# Redesigning an antibody Fv against ribosomal protein uL23

The target was large ribosomal subunit protein uL23 from Picrophilus torridus.

Target sequence: MDYIISPIVTEKTTLMMEKENKITFLVNRKATKEAIKNEVEARFNVKVAKVNMMIAKNGKKAIVTLAKDFSAEEVGGRMGIF

Starting Fv, numbered sequentially along each chain: VH: QVQLQESGPGLVKPSETLSLTCAVSGYSIYISYSWGWIRQPPGKGLEWIGSINQLGRTHYNPSLKSRVTISVDTSKNQFSLKLSSVTAADTAVYYCAGLELLYPSFANWGQGTLVTVSS VL: QSVLTQPPSVSAAPGQKVTISCSGSSSSTGYNFLSWYQQLPGTAPKRLIYDNGKRDSGIPDRFSGSKSGTSATLGITGLQTGDEADYYCGTVESYNLFVFGGGTKLEIK

Predicted structure:
């Protein structure tokens, strides 16, 4: 089951990607941290260091921090968000 | 459902600037898009020109980069293409299209508009 | 820039099947998600397949996509005369640089 719905692209999330190695997603309400980690790692062939979850206006969002050997900017480019 | 419509002059003189606008209507509240321009010379294949997101960040085909400007007007739900210093080689059907993010692909296309470069 | 290579044309009879290949380098097809587009004569392209093999809404299951390494394949079974069109693959190459294949003309004989 795919829990990731779409990347969230704002000035803030773009800065987080550039400066903090983080990617922000809108996710299914039933998503767990582990489910999001597994989906990101499998689809983008990366390692995830951390997932923070929070409630957003239009659903749940996940802030995914990639492990230091992987670039959020590079993964973002593959998702079309630059 | 996202809908896109190109508009602009169908005839442009050599050395001048080709200028097109794409009006975007309908929304997918669950899908993030970037907005792209693609062209197709008569009888030839598709060529991606460039893309812009709602924050104004752009990426351009390196072969066209020096002549291309793409901009967005969020208050009008429109994005635009300017291609400077045109020649007959720039004669093409120009499409605007929505680049669906995450696993990016052009999900929605305008009907296209022919722009002819002729003296 | 990477080039996505497609055969210029393929042909088959109604009811048969055909495959259309799309080959690139590891930077264009190894990590990235590939999509397929159909362009019927005189019309705008439309998306058939995204994420390597997911069919767009309303696309019948006789259209299929697969990807292995730097090669991708569009399969069409049960060919109909209405399938006569140009077919393009496309992918994001690094940092939002999109590239299309050269296109394949499908002739139904």
């Amino acid at each position: 089951m795919d829990y990731i719905i779409s990347p969230i692209v704002t000035e803030k999330t773009t800065l987080m990607m550039e400066k903090e190695n983080k990617i922000t997603f809108l996710v299914n309400r039933k998503a767990t941290k582990e489910a999001i980690k597994n989906e990101v790692e499998a689809r983008f062939n990366v390692k995830v260091a951390k997932v923070n979850m929070m409630i957003a206006k239009n659903g749940k969002k996940a802030i995914v921090t990639l492990a230091k050997d992987f670039s959020a900017e590079e993964v973002g480019g593959r998702m079309g968000i630059f | 459902q996202v809908q896109l419509q190109e508009s602009g002059p169908g005839l442009v003189k050599p050395s001048e600037t080709l200028s097109l606008t794409c009006a975007v209507s309908g929304y997918s509240i669950y899908i993030s898009y970037s907005w792209g321009w693609i062209r197709q010379p008569p009888g030839k294949g598709l060529e991606w020109i460039g893309s812009i997101n709602q924050l104004g960040r752009t990426h351009y085909n390196p072969s066209l980069k020096s002549r291309v400007t793409i901009s967005v007007d969020t208050s009008k739900n429109q994005f635009s293409l300017k291609l400077s210093s045109v020649t007959a080689a720039d004669t093409a059907v120009y499409y605007c299209a929505g680049l669906e993010l995450l696993y990016p692909s052009f999900a929605n296309w305008g009907q296209g508009t022919l722009v002819t470069v002729s003296s | 820039q990477s080039v996505l290579t497609q055969p210029p044309s393929v042909s088959a009879a109604p009811g048969q099947k055909v495959t259309i290949s799309c080959s690139g380098s590891s930077s264009s097809t190894g990590y990235n998600f590939l999509s397929w587009y159909q362009q019927l004569p005189g019309t705008a392209p439309k998306r058939l397949i995204y994420d390597n093999g997911k069919r767009d809404s309303g696309i019948p299951d006789r259209f299929s996509g697969s990807k292995s390494g730097t090669s991708a394949t569009l399969g069409i079974t049960g060919l109909q005369t209405g399938d006569e069109a140009d077919y393009y693959c496309g992918t994001v190459e690094s940092y939002n640089l999109f590239v299309f294949g050269g296109g394949t003309k499908l002739e139904i004989k």

Structures and outcomes alike were computed rather than measured, with each swap's effect inferred from a model's assessment of the interface.

## Round 1

Three swaps came together: heavy-chain leucine 55 to tryptophan, light-chain tyrosine 95 to histidine and light-chain asparagine 96 to phenylalanine. Predicted affinity decreased sharply from the start.

Heavy-chain Leu55 had rested against target Val9, Thr10 and Glu11, while light-chain Asn96 hydrogen-bonded to the backbone of target Ile81 and Phe82. Phenylalanine's side chain cannot make those bonds, and tryptophan may have been too bulky, but the variant could not be placed reliably enough to tell.

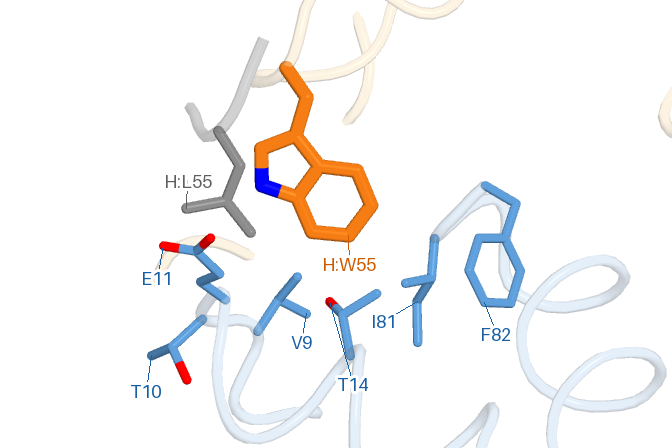
Heavy-chain leucine 55 to tryptophan near target Val9, Thr10 and Glu11, with the old side chain gray, the new one orange and target residues blue. Only one of the repeated predictions is pictured each time, with dashes for its possible hydrogen bonds; only those that persist from model to model count as bonds in the text.

## Round 2

Heavy-chain asparagine 53 to alanine was paired with light-chain glutamate 93 to valine. The pair outperformed the start in silico and became the running best.

Heavy-chain Ala53 grazed target Ile81 and Phe82, where asparagine had grazed Val9 and Ile81. Light-chain residue 93 made no consistent contact in either form. Elsewhere, heavy-chain Gln54, Leu55 and Tyr103 gained packing against target Val9, Thr14 and Phe44 respectively, although heavy-chain Arg57 lost its salt bridge to target Glu18. The benefit may have been indirect.

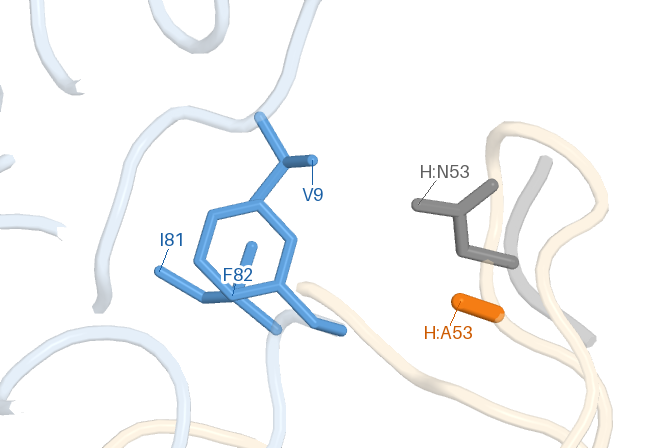
Heavy-chain asparagine 53 to alanine, beside target Val9, Ile81 and Phe82.

## Round 3

The swaps were heavy-chain leucine 102 to threonine and light-chain asparagine 96 to serine. Their predicted effect was strongly negative.

Heavy-chain Leu102, in CDR-H3, had nestled against target Ile4, Pro7 and Phe25, with a main-chain hydrogen bond to Met79. Light-chain Asn96 by now only brushed target Phe82. No dependable complex emerged, but a shorter, polar threonine would plausibly suit leucine's hydrophobic patch poorly.

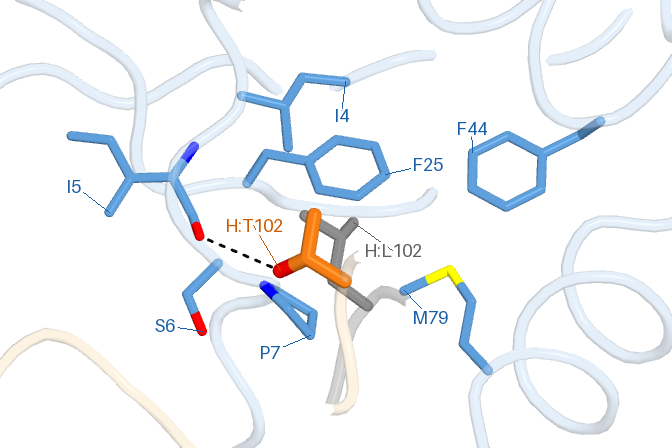
Heavy-chain leucine 102 to threonine, among target Ile4, Pro7, Phe25 and Met79.

## Round 4

On the light chain, tyrosine 31 to leucine accompanied valine 92 to arginine. This design underperformed the running best in silico.

The arginine hydrogen-bonded to the backbone of target Gly77, which valine had only skimmed, while the leucine lost tyrosine's faint contact with target Arg78. Heavy-chain Tyr103 and light-chain Phe33 both left target Phe44, and heavy-chain Leu102 left target Pro7. The lost hydrophobic packing probably outweighed the new bond.

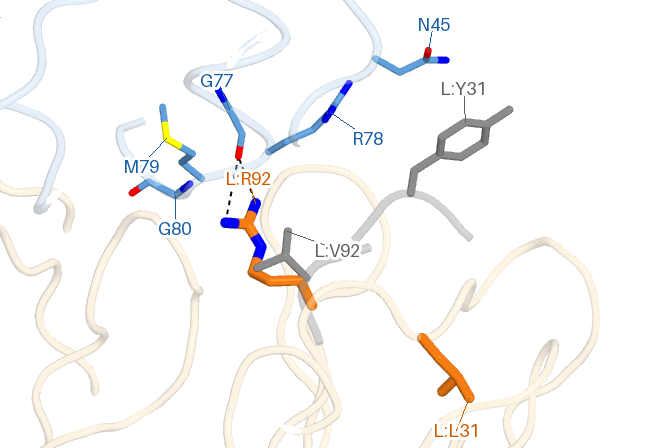
Light-chain valine 92 to arginine and tyrosine 31 to leucine, near target Gly77 and Arg78.

## Round 5

With heavy-chain tyrosine 103 to glutamine and light-chain phenylalanine 33 to tyrosine, predicted affinity decreased steeply.

Both original rings had leaned on target Phe44. The glutamine kept only the contact with target Arg43, and the new tyrosine lay against target Arg78 instead. Uncovering Phe44 was a likely cost, though neither swap was tested alone.

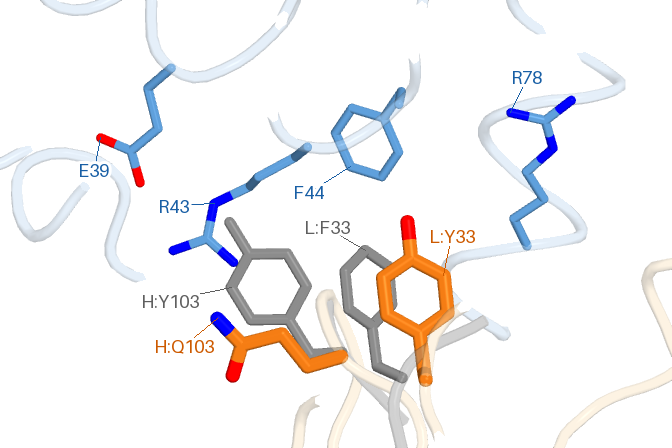
Light-chain phenylalanine 33 to tyrosine and heavy-chain tyrosine 103 to glutamine, around target Arg43, Phe44 and Arg78.

## Round 6

The heavy chain took tyrosine 30 to phenylalanine, leucine 101 to proline and leucine 102 to alanine. In silico, the variant underperformed badly.

The tyrosine had contacted target Leu26, and the leucines had together covered target Ile4, Pro7, Phe25, Gly80 and Ile81. Proline may have distorted CDR-H3 while alanine removed nonpolar surface, but there was no trustworthy structure to check.

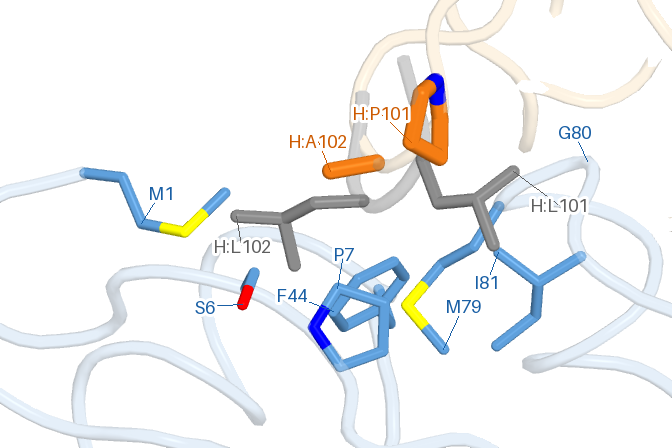
Heavy-chain leucine 102 to alanine and leucine 101 to proline, near target Pro7, Met79 and Ile81.

## Round 7

Heavy-chain glutamine 54 to proline and histidine 59 to lysine joined light-chain asparagine 96 to glycine. The predicted effect was negative.

The lysine stayed against target Phe82 without histidine's hydrogen bond, the glycine made only glancing contacts, and the proline loosened the contact with target Val9. Heavy-chain Arg57 regained target Glu18, but heavy-chain Tyr30 left target Leu26, and heavy-chain Ser32 lost hydrogen bonds to target Ser6 and Pro7. That loosening of CDR-H1 may explain the decline.

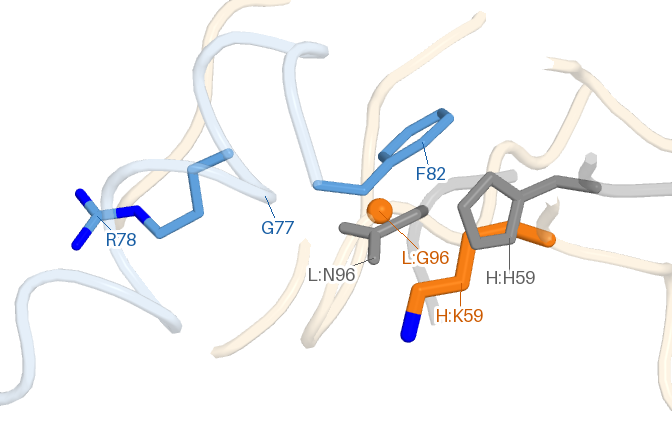
Heavy-chain histidine 59 to lysine and light-chain asparagine 96 to glycine, beside target Gly77 and Phe82.

## Round 8

Heavy-chain leucine 102 to glycine, together with light-chain phenylalanine 33 to arginine, greatly decreased predicted affinity.

Glycine kept the main-chain bond to target Met79 but had no side chain for the hydrophobic patch. The arginine traded target Phe44 for contact with Arg43 and a hydrogen bond to the Ala42 backbone. Both swaps thus shed nonpolar packing, a plausible cause, and heavy-chain Ser32 again lost its hydrogen bonds.

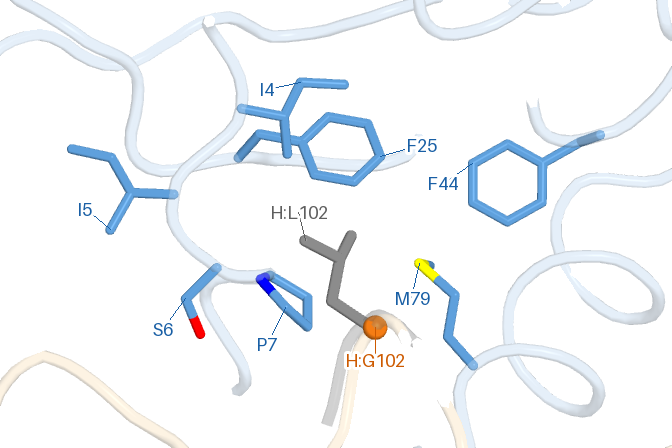
Heavy-chain leucine 102 to glycine, facing target Ile4, Pro7 and Phe25.

## Round 9

Heavy-chain leucine 102 to glycine was next combined with light-chain asparagine 32 to serine. The design underperformed the running best by a wide margin in silico.

The serine gave up only a marginal contact with target Arg78. Glycine again preserved the bond to target Met79 without leucine's packing, and heavy-chain Tyr103 slipped off target Phe44. The backbone bond apparently could not compensate for the missing side chain.

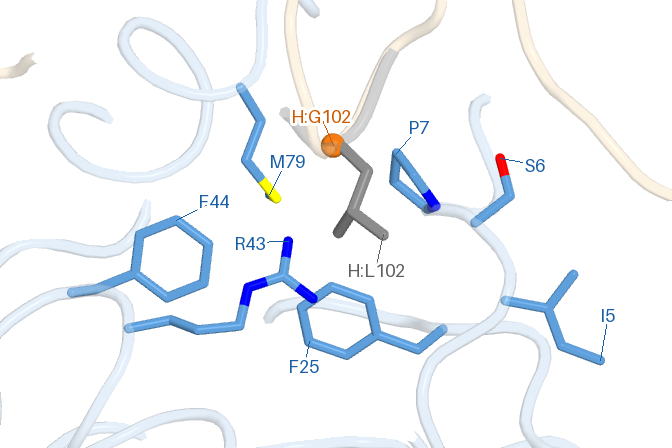
Heavy-chain leucine 102 to glycine, with target Pro7, Phe25, Phe44 and Met79.

## Round 10

Heavy-chain histidine 59 to lysine joined light-chain tyrosine 95 to lysine and asparagine 96 to glycine. Predicted affinity increased, and all three were carried forward.

Heavy-chain Lys59 lay against target Phe82 without histidine's hydrogen bond, light-chain Lys95 and Gly96 brushed the same residue, and heavy-chain Arg57 recovered its salt bridge to target Glu18. Phe82 ends the target chain, so its carboxylate may favor nearby positive charge. Round 7 shared two of these swaps, so the difference lay in adding light-chain Lys95, omitting heavy-chain Pro54, or both.

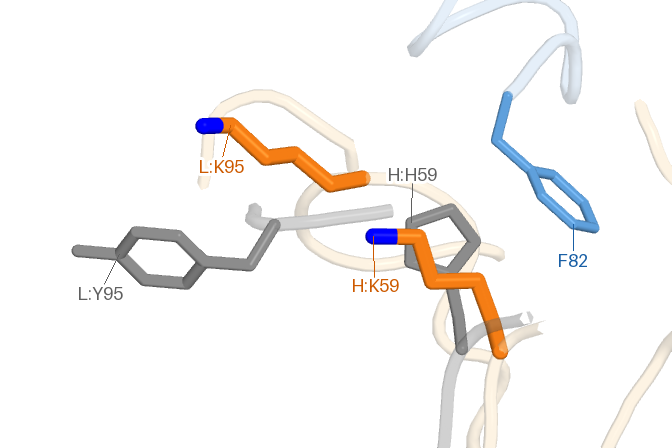
Light-chain tyrosine 95 to lysine and heavy-chain histidine 59 to lysine, around target Phe82.

## Round 11

This round combined heavy-chain serine 32 to lysine and serine 51 to glycine with light-chain valine 92 to lysine. The predicted effect was heavily negative.

Light-chain Lys92 gained hydrogen bonds to the backbone of target Gly77 and Met79, and heavy-chain residue 51 remained peripheral. However, heavy-chain Lys32 lost serine's bonds to target Ser6 and Pro7, and heavy-chain Leu102 lost its bond to target Met79. The new bonds seemed poor substitutes for the old.

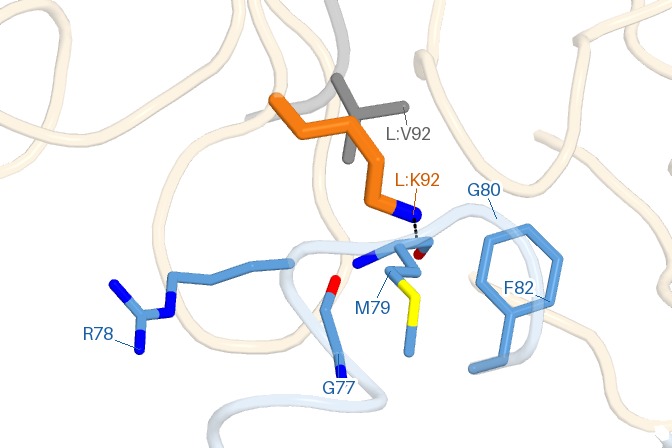
Light-chain valine 92 to lysine, alongside target Gly77, Arg78 and Met79.

## Round 12

Heavy-chain leucine 102 to tyrosine came with light-chain aspartate 51 to glutamate. A large decrease in predicted affinity followed.

The tyrosine kept leucine's contacts, reached target Phe25, Arg43 and Phe44, and hydrogen-bonded to target Glu39. The glutamate preserved the salt bridge to target Arg43. Meanwhile, heavy-chain Tyr103 lost its hydrogen bond to that arginine and its hold on target Phe44. The larger ring may have displaced its neighbor, but the contacts did not readily explain so large a drop.

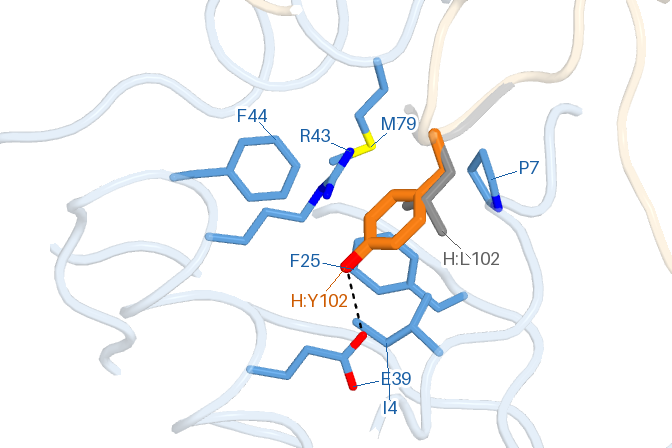
Heavy-chain leucine 102 to tyrosine, among target Phe25, Glu39, Arg43 and Phe44.

## Round 13

The heavy-chain swaps were tyrosine 30 to serine, isoleucine 31 to glycine and glutamine 54 to proline. Together they underperformed in silico.

The proline settled against target Val9, but the serine lost target Leu26 and the glycine lost faint contacts with target Ile5 and Ser6. Heavy-chain Ser32 also shed its hydrogen bonds. A more flexible CDR-H1 could have been responsible, as could the proline, which accompanied the same loss in round 7.

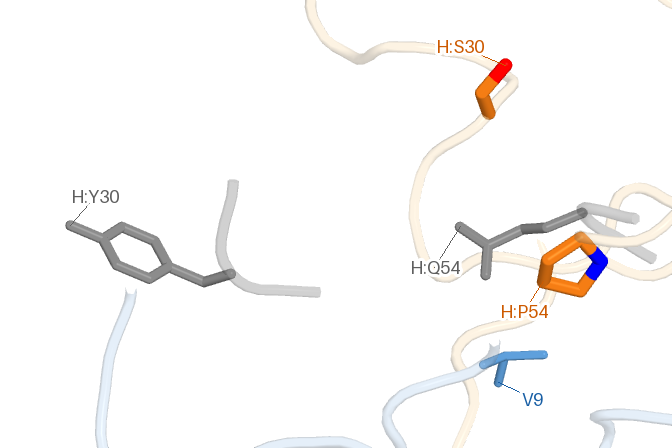
Heavy-chain tyrosine 30 to serine and glutamine 54 to proline, with target Val9 and the old binder superimposed on the new pose.

## Round 14

For heavy-chain serine 51 to methionine and leucine 101 to valine, the predicted effect was negative.

Methionine engaged target Phe82 more fully than serine had, and valine added target Ile81 to leucine's contacts with Pro7 and Gly80. Yet heavy-chain Tyr30 and Ser32 again lost their packing and hydrogen bonds respectively, suggesting that the local gains came at the expense of CDR-H1.

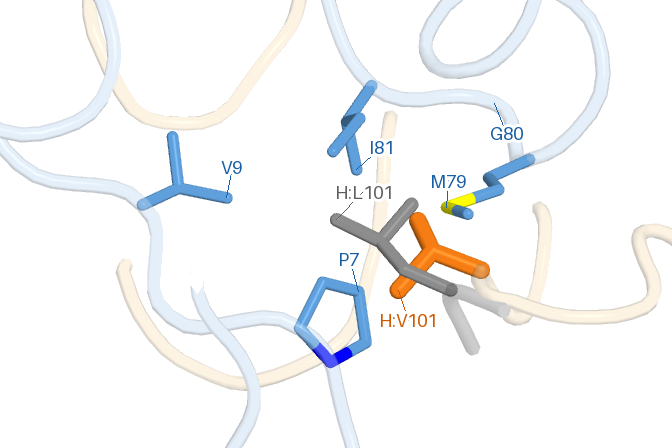
Heavy-chain leucine 101 to valine, near target Pro7, Gly80 and Ile81.

## Round 15

The heavy chain received isoleucine 52 to tryptophan and leucine 102 to alanine. Predicted affinity decreased dramatically.

The isoleucine had only skimmed target Phe82, whereas the leucine covered target Ile4 and Pro7. The modelled complex was too uncertain to interpret. Lost hydrophobic packing would fit earlier rounds, though tryptophan's bulk could also have disturbed CDR-H2.

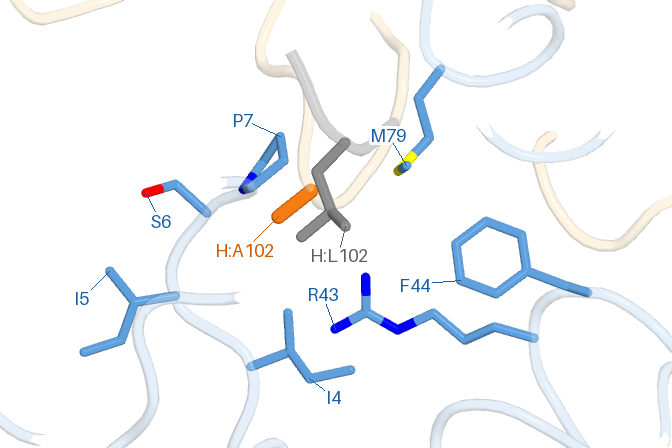
Heavy-chain leucine 102 to alanine, facing target Ile4, Pro7 and Met79.

## Round 16

The light chain received threonine 29 to valine and valine 92 to isoleucine. The predicted effect was positive, making this the running best.

Light-chain Ile92 extended valine's slight contact with target Gly77 to Arg78 and Gly80, while light-chain residue 29 still made no consistent contact. Light-chain Tyr31 gained a hydrogen bond to target Glu74, and light-chain Lys95 closed onto target Phe82, although heavy-chain Leu55 left target Thr14. These modest swaps may have helped by repositioning their neighbors.

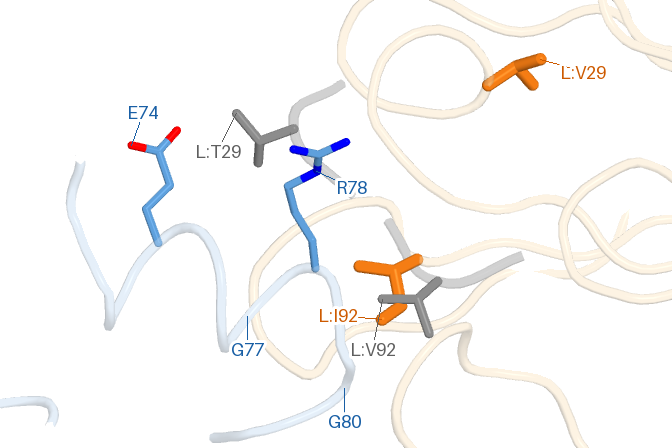
Light-chain valine 92 to isoleucine and threonine 29 to valine, with target Glu74, Gly77, Arg78 and Gly80.

## What this target wants from a binder

The round 16 design was the overall best, far outperforming the start in silico with a confidently predicted interface. It carried heavy-chain Ala53 and Lys59, and light-chain Val29, Ile92, Val93, Lys95 and Gly96.

Final sequence: VH: QVQLQESGPGLVKPSETLSLTCAVSGYSIYISYSWGWIRQPPGKGLEWIGSIAQLGRTKYNPSLKSRVTISVDTSKNQFSLKLSSVTAADTAVYYCAGLELLYPSFANWGQGTLVTVSS VL: QSVLTQPPSVSAAPGQKVTISCSGSSSSVGYNFLSWYQQLPGTAPKRLIYDNGKRDSGIPDRFSGSKSGTSATLGITGLQTGDEADYYCGTIVSKGLFVFGGGTKLEIK

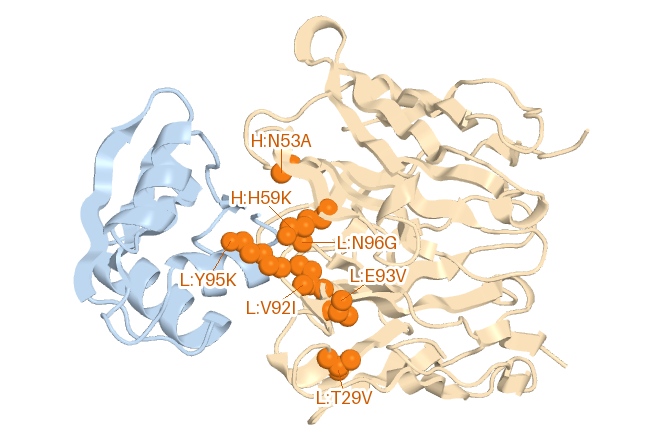
The whole final complex, with the target pale blue, the binder pale orange and side chains that differ from the start as orange spheres.

The predictions favored a hydrophobic CDR-H3, with heavy-chain Leu101, Leu102 and Pro104 covering target Ile4, Pro7 and Arg78 through Gly80. They also favored aromatic rings at heavy-chain 103 and light-chain 33 against target Phe44, and a CDR-H1 held by heavy-chain Tyr30 and the small, hydrogen-bonding Ser32.

Around that core, the preferred design matched charges: heavy-chain Arg57 with target Glu18, light-chain Asp51 and Lys54 with target Arg43 and Asp2, and heavy-chain Lys59 and light-chain Lys95 beside the target's terminal Phe82. Aliphatic residues at light-chain 92 accompanied better predictions than arginine or lysine did.

The predictions argued against replacing heavy-chain Leu102, whether with something smaller, more polar or larger, and against buying new contacts by uncovering target Phe44 or loosening CDR-H1. Since swaps always came in groups, these preferences for individual residues remained inferences.